# A nanobody against thioredoxin, substitution by substitution

The target is thioredoxin from Callosobruchus maculatus: MVTPVKGKEELESHLRSAGKKLVVVEFYASWCHTCQKMGQKFEEVKNEFPDVIFLKVDVDENVELSQEYEITNMPTYILFKRNEVVGSFTGNKVETLSKLITQKLLGQN

The starting binder is a 114-residue nanobody: DVQLQESGGGLVQAGGSLRLSCAASGSFHSPGAFGWWRQAPGKEREFVARIVSGSHTKLADSVKGRFTISIDSAENTLALQMNRLKPEDTAVYYCFAGDGQMYWGQGTQVTVSS

Predicted complex (target, then binder):
Amino acid sequence: MVTPVKGKEELESHLRSAGKKLVVVEFYASWCHTCQKMGQKFEEVKNEFPDVIFLKVDVDENVELSQEYEITNMPTYILFKRNEVVGSFTGNKVETLSKLITQKLLGQN
Amino acid sequence: DVQLQESGGGLVQAGGSLRLSCAASGSFHSPGAFGWWRQAPGKEREFVARIVSGSHTKLADSVKGRFTISIDSAENTLALQMNRLKPEDTAVYYCFAGDGQMYWGQGTQVTVSS
Repeated sequence: MVTPVKGKEELESHLRSAGKKLVVVEFYASWCHTCQKMGQKFEEVKNEFPDVIFLKVDVDENVELSQEYEITNMPTYILFKRNEVVGSFTGNKVETLSKLITQKLLGQN
Repeated sequence: DVQLQESGGGLVQAGGSLRLSCAASGSFHSPGAFGWWRQAPGKEREFVARIVSGSHTKLADSVKGRFTISIDSAENTLALQMNRLKPEDTAVYYCFAGDGQMYWGQGTQVTVSS
């Protein structure tokens, strides 16, 4: 199960403790139909990449985070490495998300 | 492209009522969610009420029994009936619509005096 995050401090704590691991954060809402479809596939992606940290943020409960990362469409996936944004993806194509994750694992340290 | 415009805000005595309206325009299909959020001075924006799929409503615990949310599908407008208002309800009220894409209105001020 992907770990839910509540608030900016909790997100930052996860990012700090991740060390060198890639962190993928899904921004979603329960009423978002596209998010529901991708959420099922997102769990499968998590199992595919056991060394990647997967988090999720409910925008209904985390308005400040959604504004900080300028989330205007969902689902949106923001990728972090060493506490820095290294990529993002908005949409429902799981293959595109998996490809992006693979690229960031293979790319710069 | 969707635009949301709130109206109906104002100053009201505690115990009074206000009705907020939100008109949606543009290329807008029935949203997955349509609703209201509010932000009081010095606080984070918080959820007030929403309708999902045009029929399933949810209200924040702090407003249950006092606020009612509805849609006028003929005019494509969202309404928030606010009864038994308290000073704690003072905030800017934002209309919201979403179906993956999120749209926010500019906000309307509601001030409840004691």

The target site comprises His33, Thr34, Val59, Asp60, Val63 and Glu64 in helices, and Trp31, Cys32 and Ile71 through Met74 in loops. Numbering is sequential along each chain, with no antibody scheme. All structures are model-generated, and their binding effects are predicted, not measured.

Each round alters the reference, the best design so far. Initially this is the starting nanobody, which the model cannot place reliably on the target.

## Round 1: S53D

Ser53, in the binder's CDR2 loop, has no dependable contacts to go by. What does an aspartate do here?

It is expected to help, and becomes part of the reference. The binder now adopts a defined pose, with Asp53 hydrogen-bonded to the target's His33. A carboxylate is a good partner for an imidazole NH, which may supply an anchor.

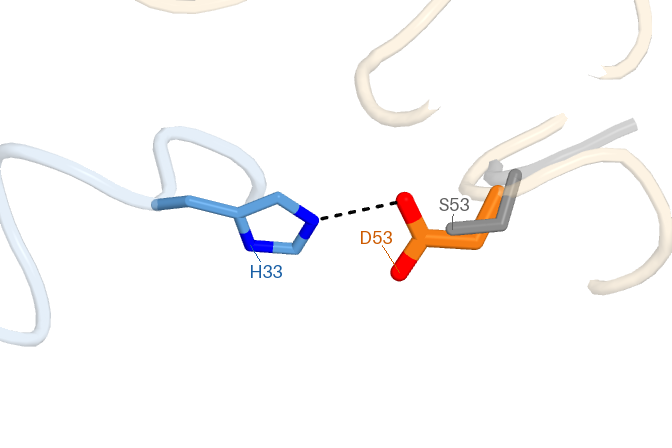
S53D beside target His33, with the old side chain gray, the new one orange and target residues blue. The close-ups each come from a single predicted structure, whose polar contacts are dashed; only those that persist from model to model count as bonds in the text.

## Round 2: A33V + D53N

Ala33 in CDR1 rests against the target's Trp31, while Asp53 bonds to its His33. How do a larger side chain and a neutral amide fare?

The variant is far less likely to bind, by the model, and is dropped. No reliable pose remains. Valine may crowd the tryptophan, or asparagine may hold the histidine less well; the pair cannot tell us which.

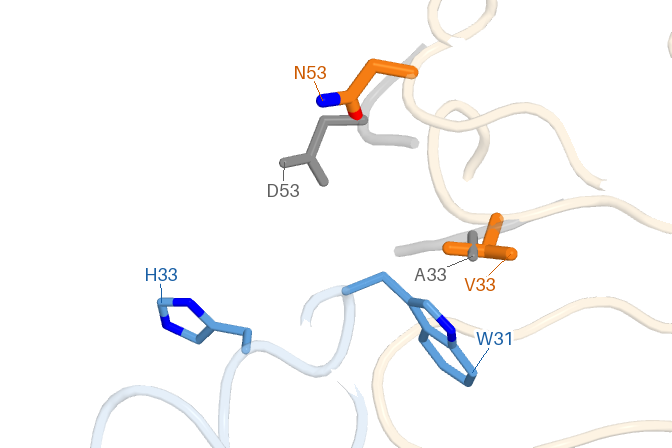
A33V + D53N with target Trp31 and His33.

## Round 3: R50K

Arg50 in CDR2 lies against the target's Trp31 and forms a salt bridge with its Asp60. What happens when lysine carries the charge?

By the model, binding becomes more likely, so this is the new reference. Lys50 keeps the bridge, but positions 50, 52 and 102 lose contact with target Trp31, while binder Arg45 meets target Val63. The gain may reflect a resettling of the whole interface.

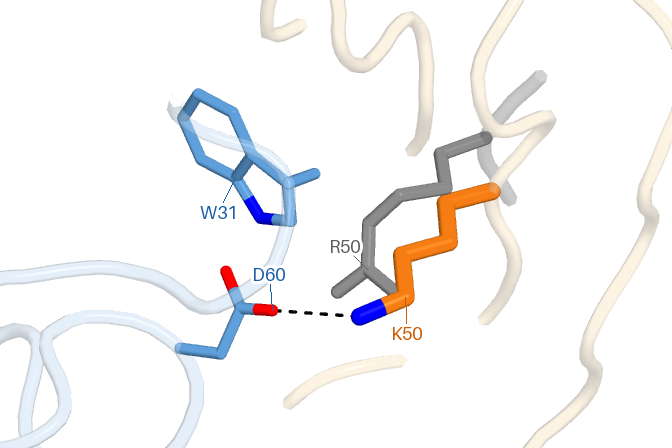
R50K with target Trp31 and Asp60.

## Round 4: G32D

Gly32 in CDR1 only grazes the target's Trp31 and His33. Does adding a side chain matter?

The predicted outcome is about the same, and the reference stands. Asp32 packs against both residues and binder Val52 regains target Trp31, but binder Asp99 loses its hydrogen bonding and packing with target His33. Gain and loss plausibly cancel.

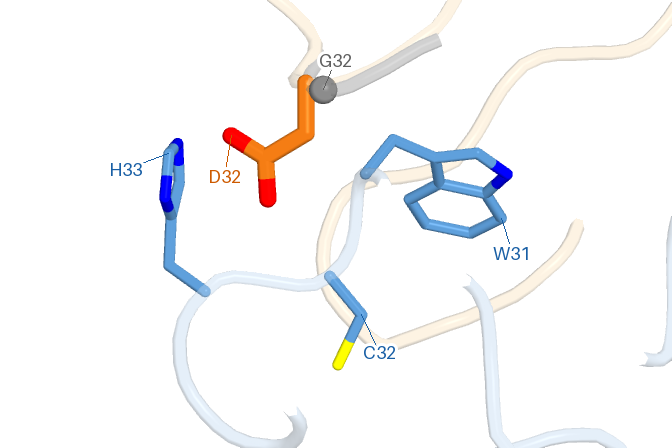
G32D with target Trp31, Cys32 and His33.

## Round 5: D53S + D99S

Asp53 and CDR3's Asp99 both hydrogen-bond to the target's His33, with Asp99 also packing there and bonding to its backbone. What if both become serine?

This is expected to hurt greatly and is not kept. The model can no longer place the binder, suggesting that short, neutral hydroxyls cannot replace both carboxylates around the histidine.

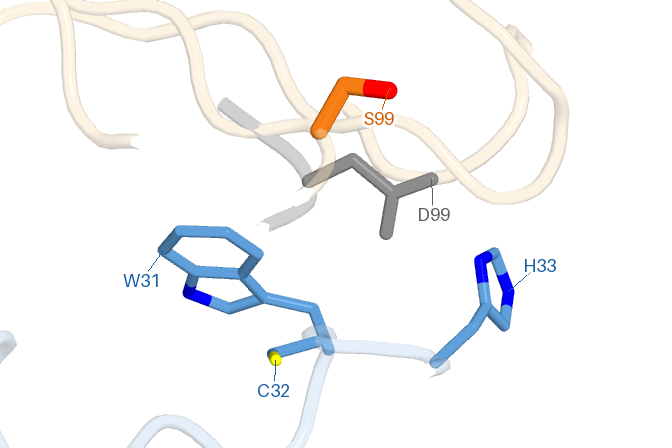
D99S, laid onto the earlier design's pose, with target Trp31, Cys32 and His33.

## Round 6: S30D

Ser30 in CDR1 makes no consistent contact with the target. What follows from making it acidic?

The design is less likely to bind, by the model, so serine stays. Asp30 finds no partner either, and binder Asp99 loses its hold on target His33. The added charge may disturb nearby loops indirectly.

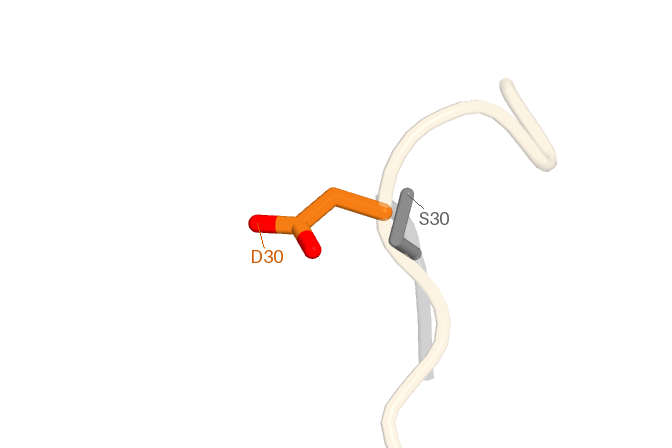
S30D, with no target residue near enough to draw.

## Round 7: Q101E

Gln101 in CDR3 hydrogen-bonds to the backbone of target Thr72, and both bonds to and packs against target Asn73. How does the similarly shaped glutamate compare?

It is expected to hurt badly and is rejected. The pose becomes uncertain. Glutamate adds a negative charge and lacks the amide's hydrogen-bond donor, and either could be unwelcome beside this target loop.

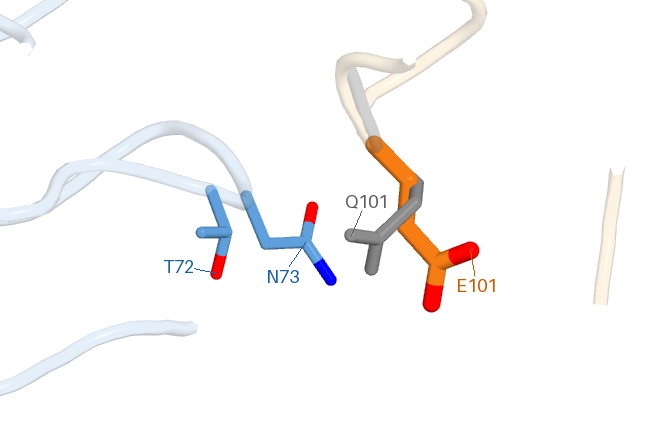
Q101E with target Thr72 and Asn73.

## Round 8: G100H + Q101Y

Gly100 in CDR3 pairs backbone to backbone with target Met74, next to Gln101's bonds with target Thr72 and Asn73. What do two rings do here?

By the model, they make binding far less likely, leaving the reference unchanged. His100 keeps the backbone bond, but Tyr101 only packs against target Asn73, and binder Asp99 parts from target His33. The combined bulk may fit poorly.

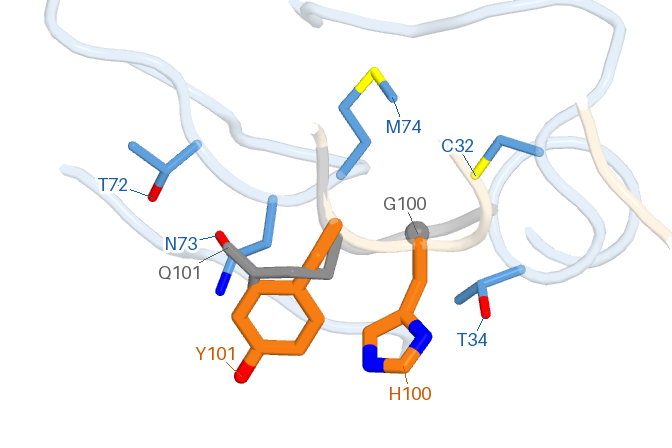
G100H + Q101Y with target Cys32, Thr34, Thr72, Asn73 and Met74.

## Round 9: G32D + G100S + Q101R

Gly32 brushes the target's Trp31 and His33, Gly100 bonds to its Met74, and Gln101 to its Thr72 and Asn73. How do aspartate, serine and arginine perform together?

The trio is expected to help and enters the reference. Asp32 packs against target Trp31 and His33, binder Val52 regains that tryptophan, Ser100 preserves the backbone bond, and Arg101 leans on target Asn73.

Gln101's hydrogen bonds and Asp99's contacts with target His33 disappear, as in round 8, so neither is indispensable. Asp32 alone was neutral, which suggests the CDR3 substitutions contribute, perhaps in concert with it.

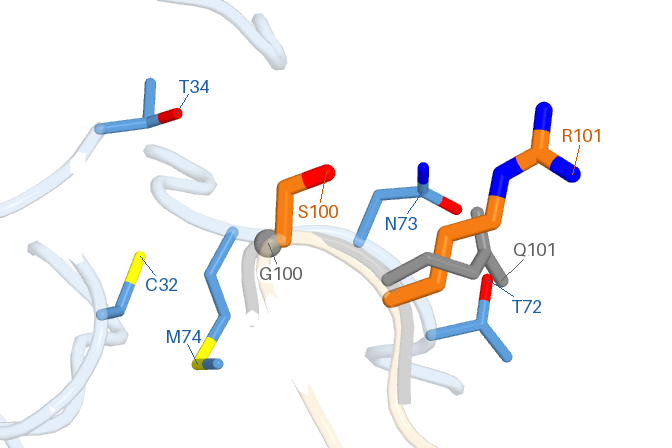
G100S + Q101R with target Cys32, Thr34, Thr72, Asn73 and Met74.

## Round 10: D99A + S100E + M102I

In CDR3, Asp99 now only skims target Trp31, Cys32 and Met74, and Ser100 bonds to that methionine's backbone. Met102 packs against target Val59, Ile71, Thr72 and Met74, pairing backbones with Thr72. What does replacing all three do?

The result is far less likely to bind, by the model, and is discarded. Both backbone bonds survive and Glu100 gains a hydrogen bond to target Thr34, but Ile102 packs only against target Met74, and binder Trp37 loses its bond to target Asp60's backbone. Isoleucine's shorter reach is one possible cause among the three substitutions.

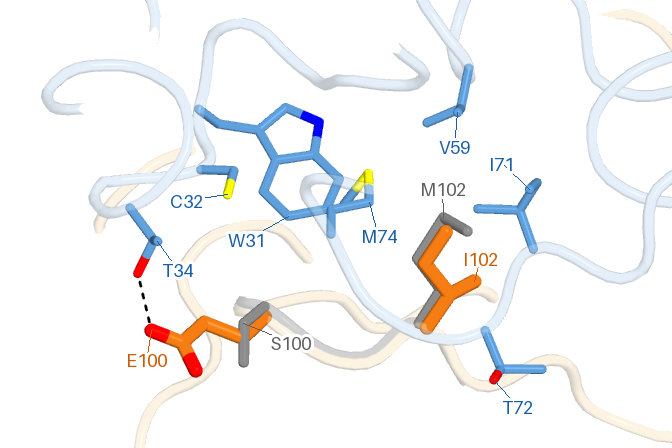
S100E + M102I with target Trp31, Cys32, Thr34, Val59, Ile71, Thr72 and Met74.

## Round 11: F28L + K50R

Phe28 in CDR1 has no lasting target contact, while Lys50 now touches target Trp31 and bridges to target Asp60. What comes of pairing leucine with a return to arginine?

The model finds this design more likely to bind, and it becomes the reference. Arg50 keeps both contacts and Leu28 makes none. Asp32 gains a hydrogen bond to target His33, and framework Glu44 trades packing against target Glu64 for a bond to its backbone. Binder Trp37's bond to target Asp60 and Met102's contact with target Val59 are lost.

Since lysine was favored in round 3, either the preference depends on the surroundings or Leu28 supplies the gain indirectly.

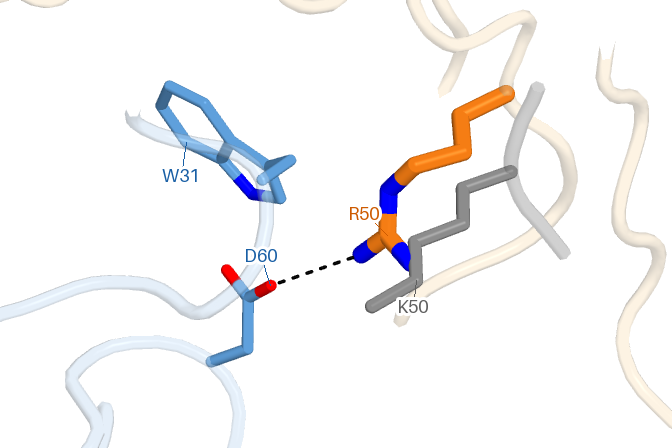
K50R with target Trp31 and Asp60.

## Round 12: S55G

Ser55 in CDR2 has no regular partner on the target. Does removing its side chain matter?

It is expected to hurt severely, so serine is retained. Gly55 also lacks a partner. Asp32 and Asp53 gain packing against target Cys32 and His33 respectively, while Glu44 loses its bond to target Glu64. These shifts hardly explain so large an effect; glycine may loosen the loop.

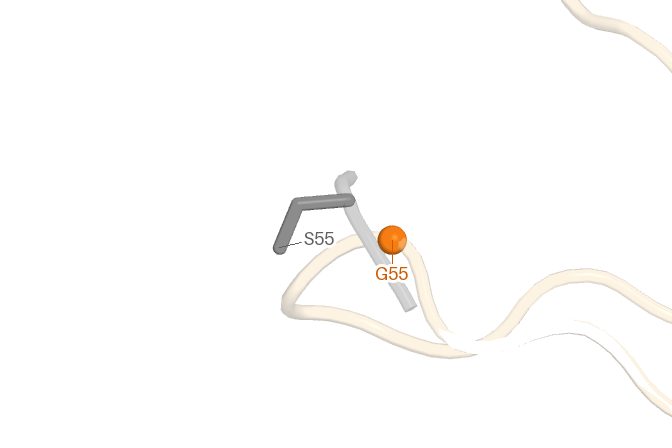
S55G, with no target residue near enough to draw.

## Round 13: S100P

Ser100 holds the target's Met74 through a bond between their backbones. How does proline fit?

Binding becomes far less likely, by the model, and the reference holds. Pro100 makes only glancing contacts, and both the Met74 bond and binder Glu44's bond to target Glu64 vanish. Proline has no backbone NH and restricts the chain, which probably prevents a pairing that glycine, histidine, serine and glutamate all allow.

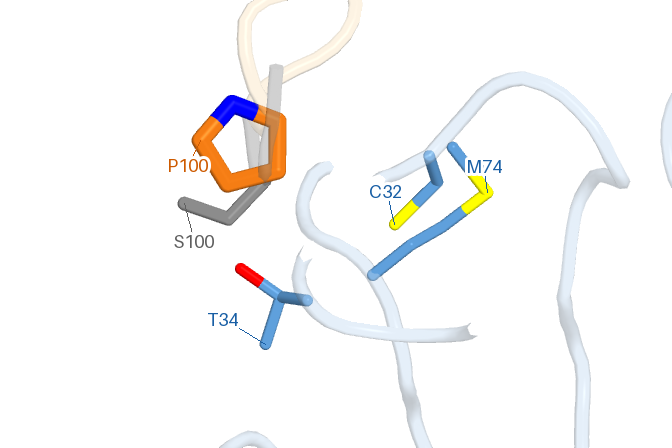
S100P with target Cys32, Thr34 and Met74.

## Round 14: S30D

Ser30 still has no consistent target contact, but its loop now carries Leu28 and Asp32. What does aspartate do in this setting?

It is expected to make little difference and is not adopted. Contacts are unchanged. The link between binder Asp99 and target His33, lost in round 6, is already absent, which may be why the penalty does not recur.

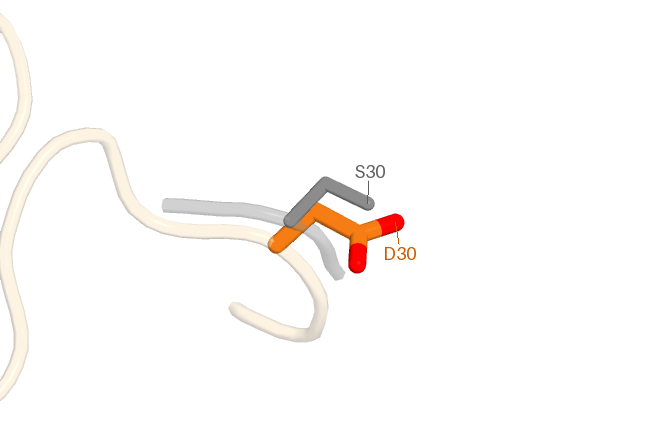
S30D, with no target residue close enough to appear.

## Round 15: V52Y + D99A

Val52 in CDR2 sits against target Trp31, and Asp99 lightly touches target Trp31, Cys32 and Met74. What if the first grows and the second shrinks?

The pair is expected to hurt greatly and is set aside. Tyr52 loses the tryptophan, while Ala99 keeps the faint contacts. Ser100 gains a bond to target Thr34, and Glu44 loses its bond to target Glu64. Tyrosine may be too large, though Ala99 could also be responsible.

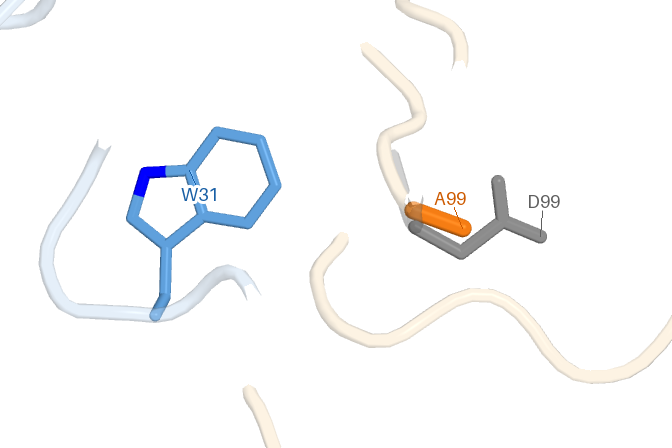
D99A with target Trp31.

## Round 16: S55G + D99A

Ser55 has no steady partner, and Asp99 only skirts target Trp31, Cys32 and Met74. What does trimming both do?

By the model, this variant is far less likely to bind, and it is dropped. Neither new residue adds a contact. Asp53 packs against target His33 instead of hydrogen-bonding, and Glu44's bond to target Glu64 goes. Gly55 could account for the outcome, as round 12 shows, so Ala99's effect remains unresolved.

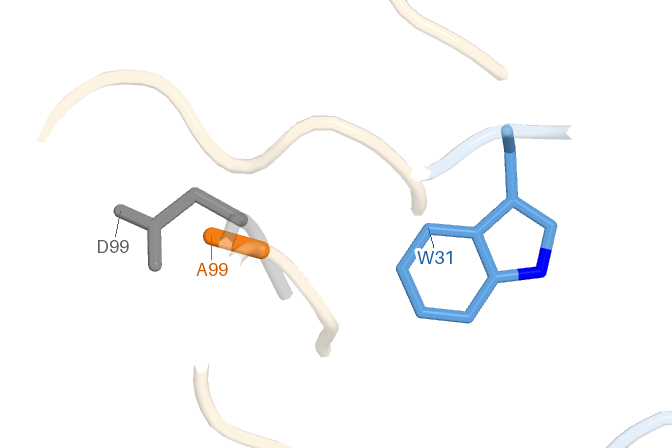
D99A beside target Trp31.

## Round 17: F96L

Phe96, at the base of CDR3, packs against the target's Trp31. How does an aliphatic side chain compare?

Leucine is expected to hurt substantially, so phenylalanine stays. Leu96 still touches the tryptophan, but Glu44 loses its bond to target Glu64. A broad aromatic ring probably fits the indole better and helps set the binder's orientation.

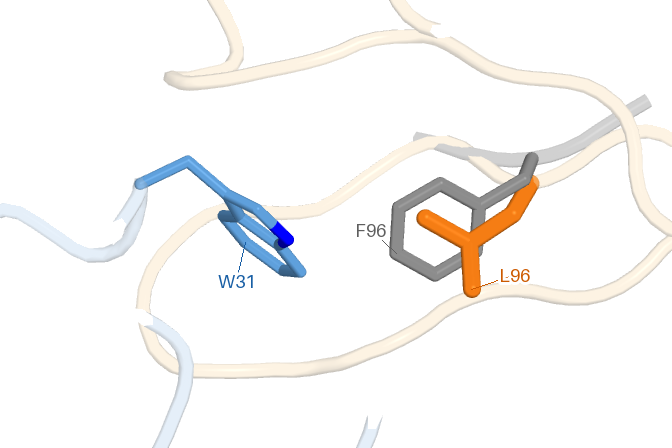
F96L with target Trp31.

## Round 18: D32T

Asp32 packs against target Trp31 and His33 and hydrogen-bonds to the histidine's backbone and side chain. What happens with threonine?

The design is less likely to bind, by the model, and aspartate is kept. Thr32 preserves the packing but loses the hydrogen bonds, and Glu44's bond to target Glu64 also goes. The carboxylate appears to offer more than bulk.

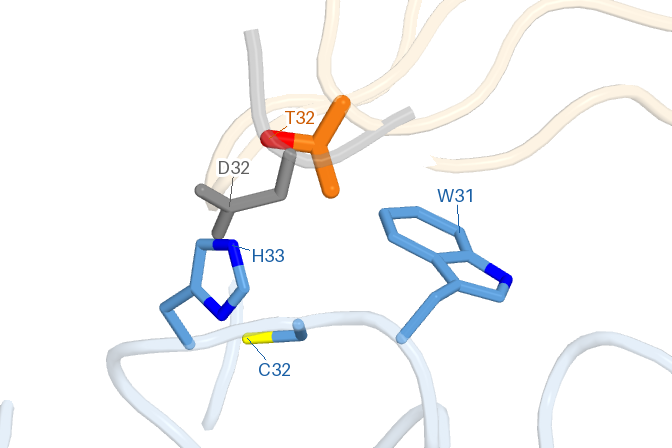
D32T with target Trp31, Cys32 and His33.

## The resulting design

The best design is the reference from round 11, carrying F28L + G32D + S53D + G100S + Q101R. By the model, it is far more likely to bind than the start, with moderate confidence in its interface.

Its sequence is: DVQLQESGGGLVQAGGSLRLSCAASGSLHSPDAFGWWRQAPGKEREFVARIVDGSHTKLADSVKGRFTISIDSAENTLALQMNRLKPEDTAVYYCFAGDSRMYWGQGTQVTVSS

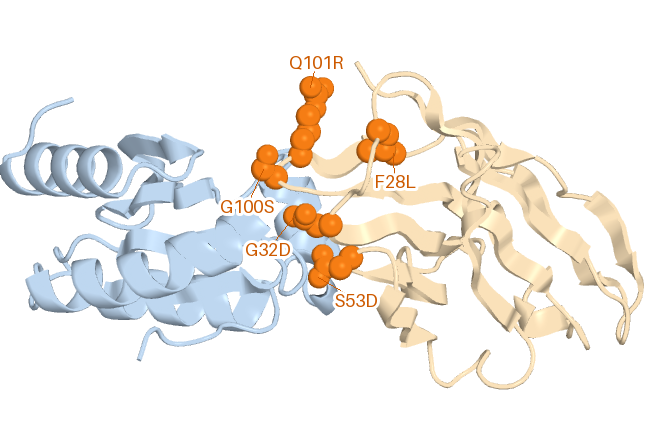
The whole final complex, with the target pale blue, the binder pale orange and side chains that differ from the start as orange spheres.

## What this target wants

The predictions favor hydrogen-bonding aspartates at binder positions 32 and 53 around the target's His33. They favor close packing against its Trp31 from small Ala33, compact Val52 and aromatic Phe96. Position 50 suits a positive side chain that bridges to target Asp60, with arginine in the best design.

Along the target's Ile71 to Met74 loop, the model favors backbone pairing from binder positions 100 and 102, with small Ser100, Arg101 against target Asn73, and long, hydrophobic Met102, although these side chains were varied only in combinations. In the framework, Trp37 rests against target Asp60, and Glu44 touches target Val63 and bonds to the backbone of target Glu64 despite their like charges. Losing that bond accompanies many setbacks without being shown to cause them.

The predictions argue against proline at 100, glutamate at 101, leucine at 96, threonine at 32, and removing the acidic partners of target His33 together. They also disfavor glycine at 55, a position that matters without any steady contact with the target.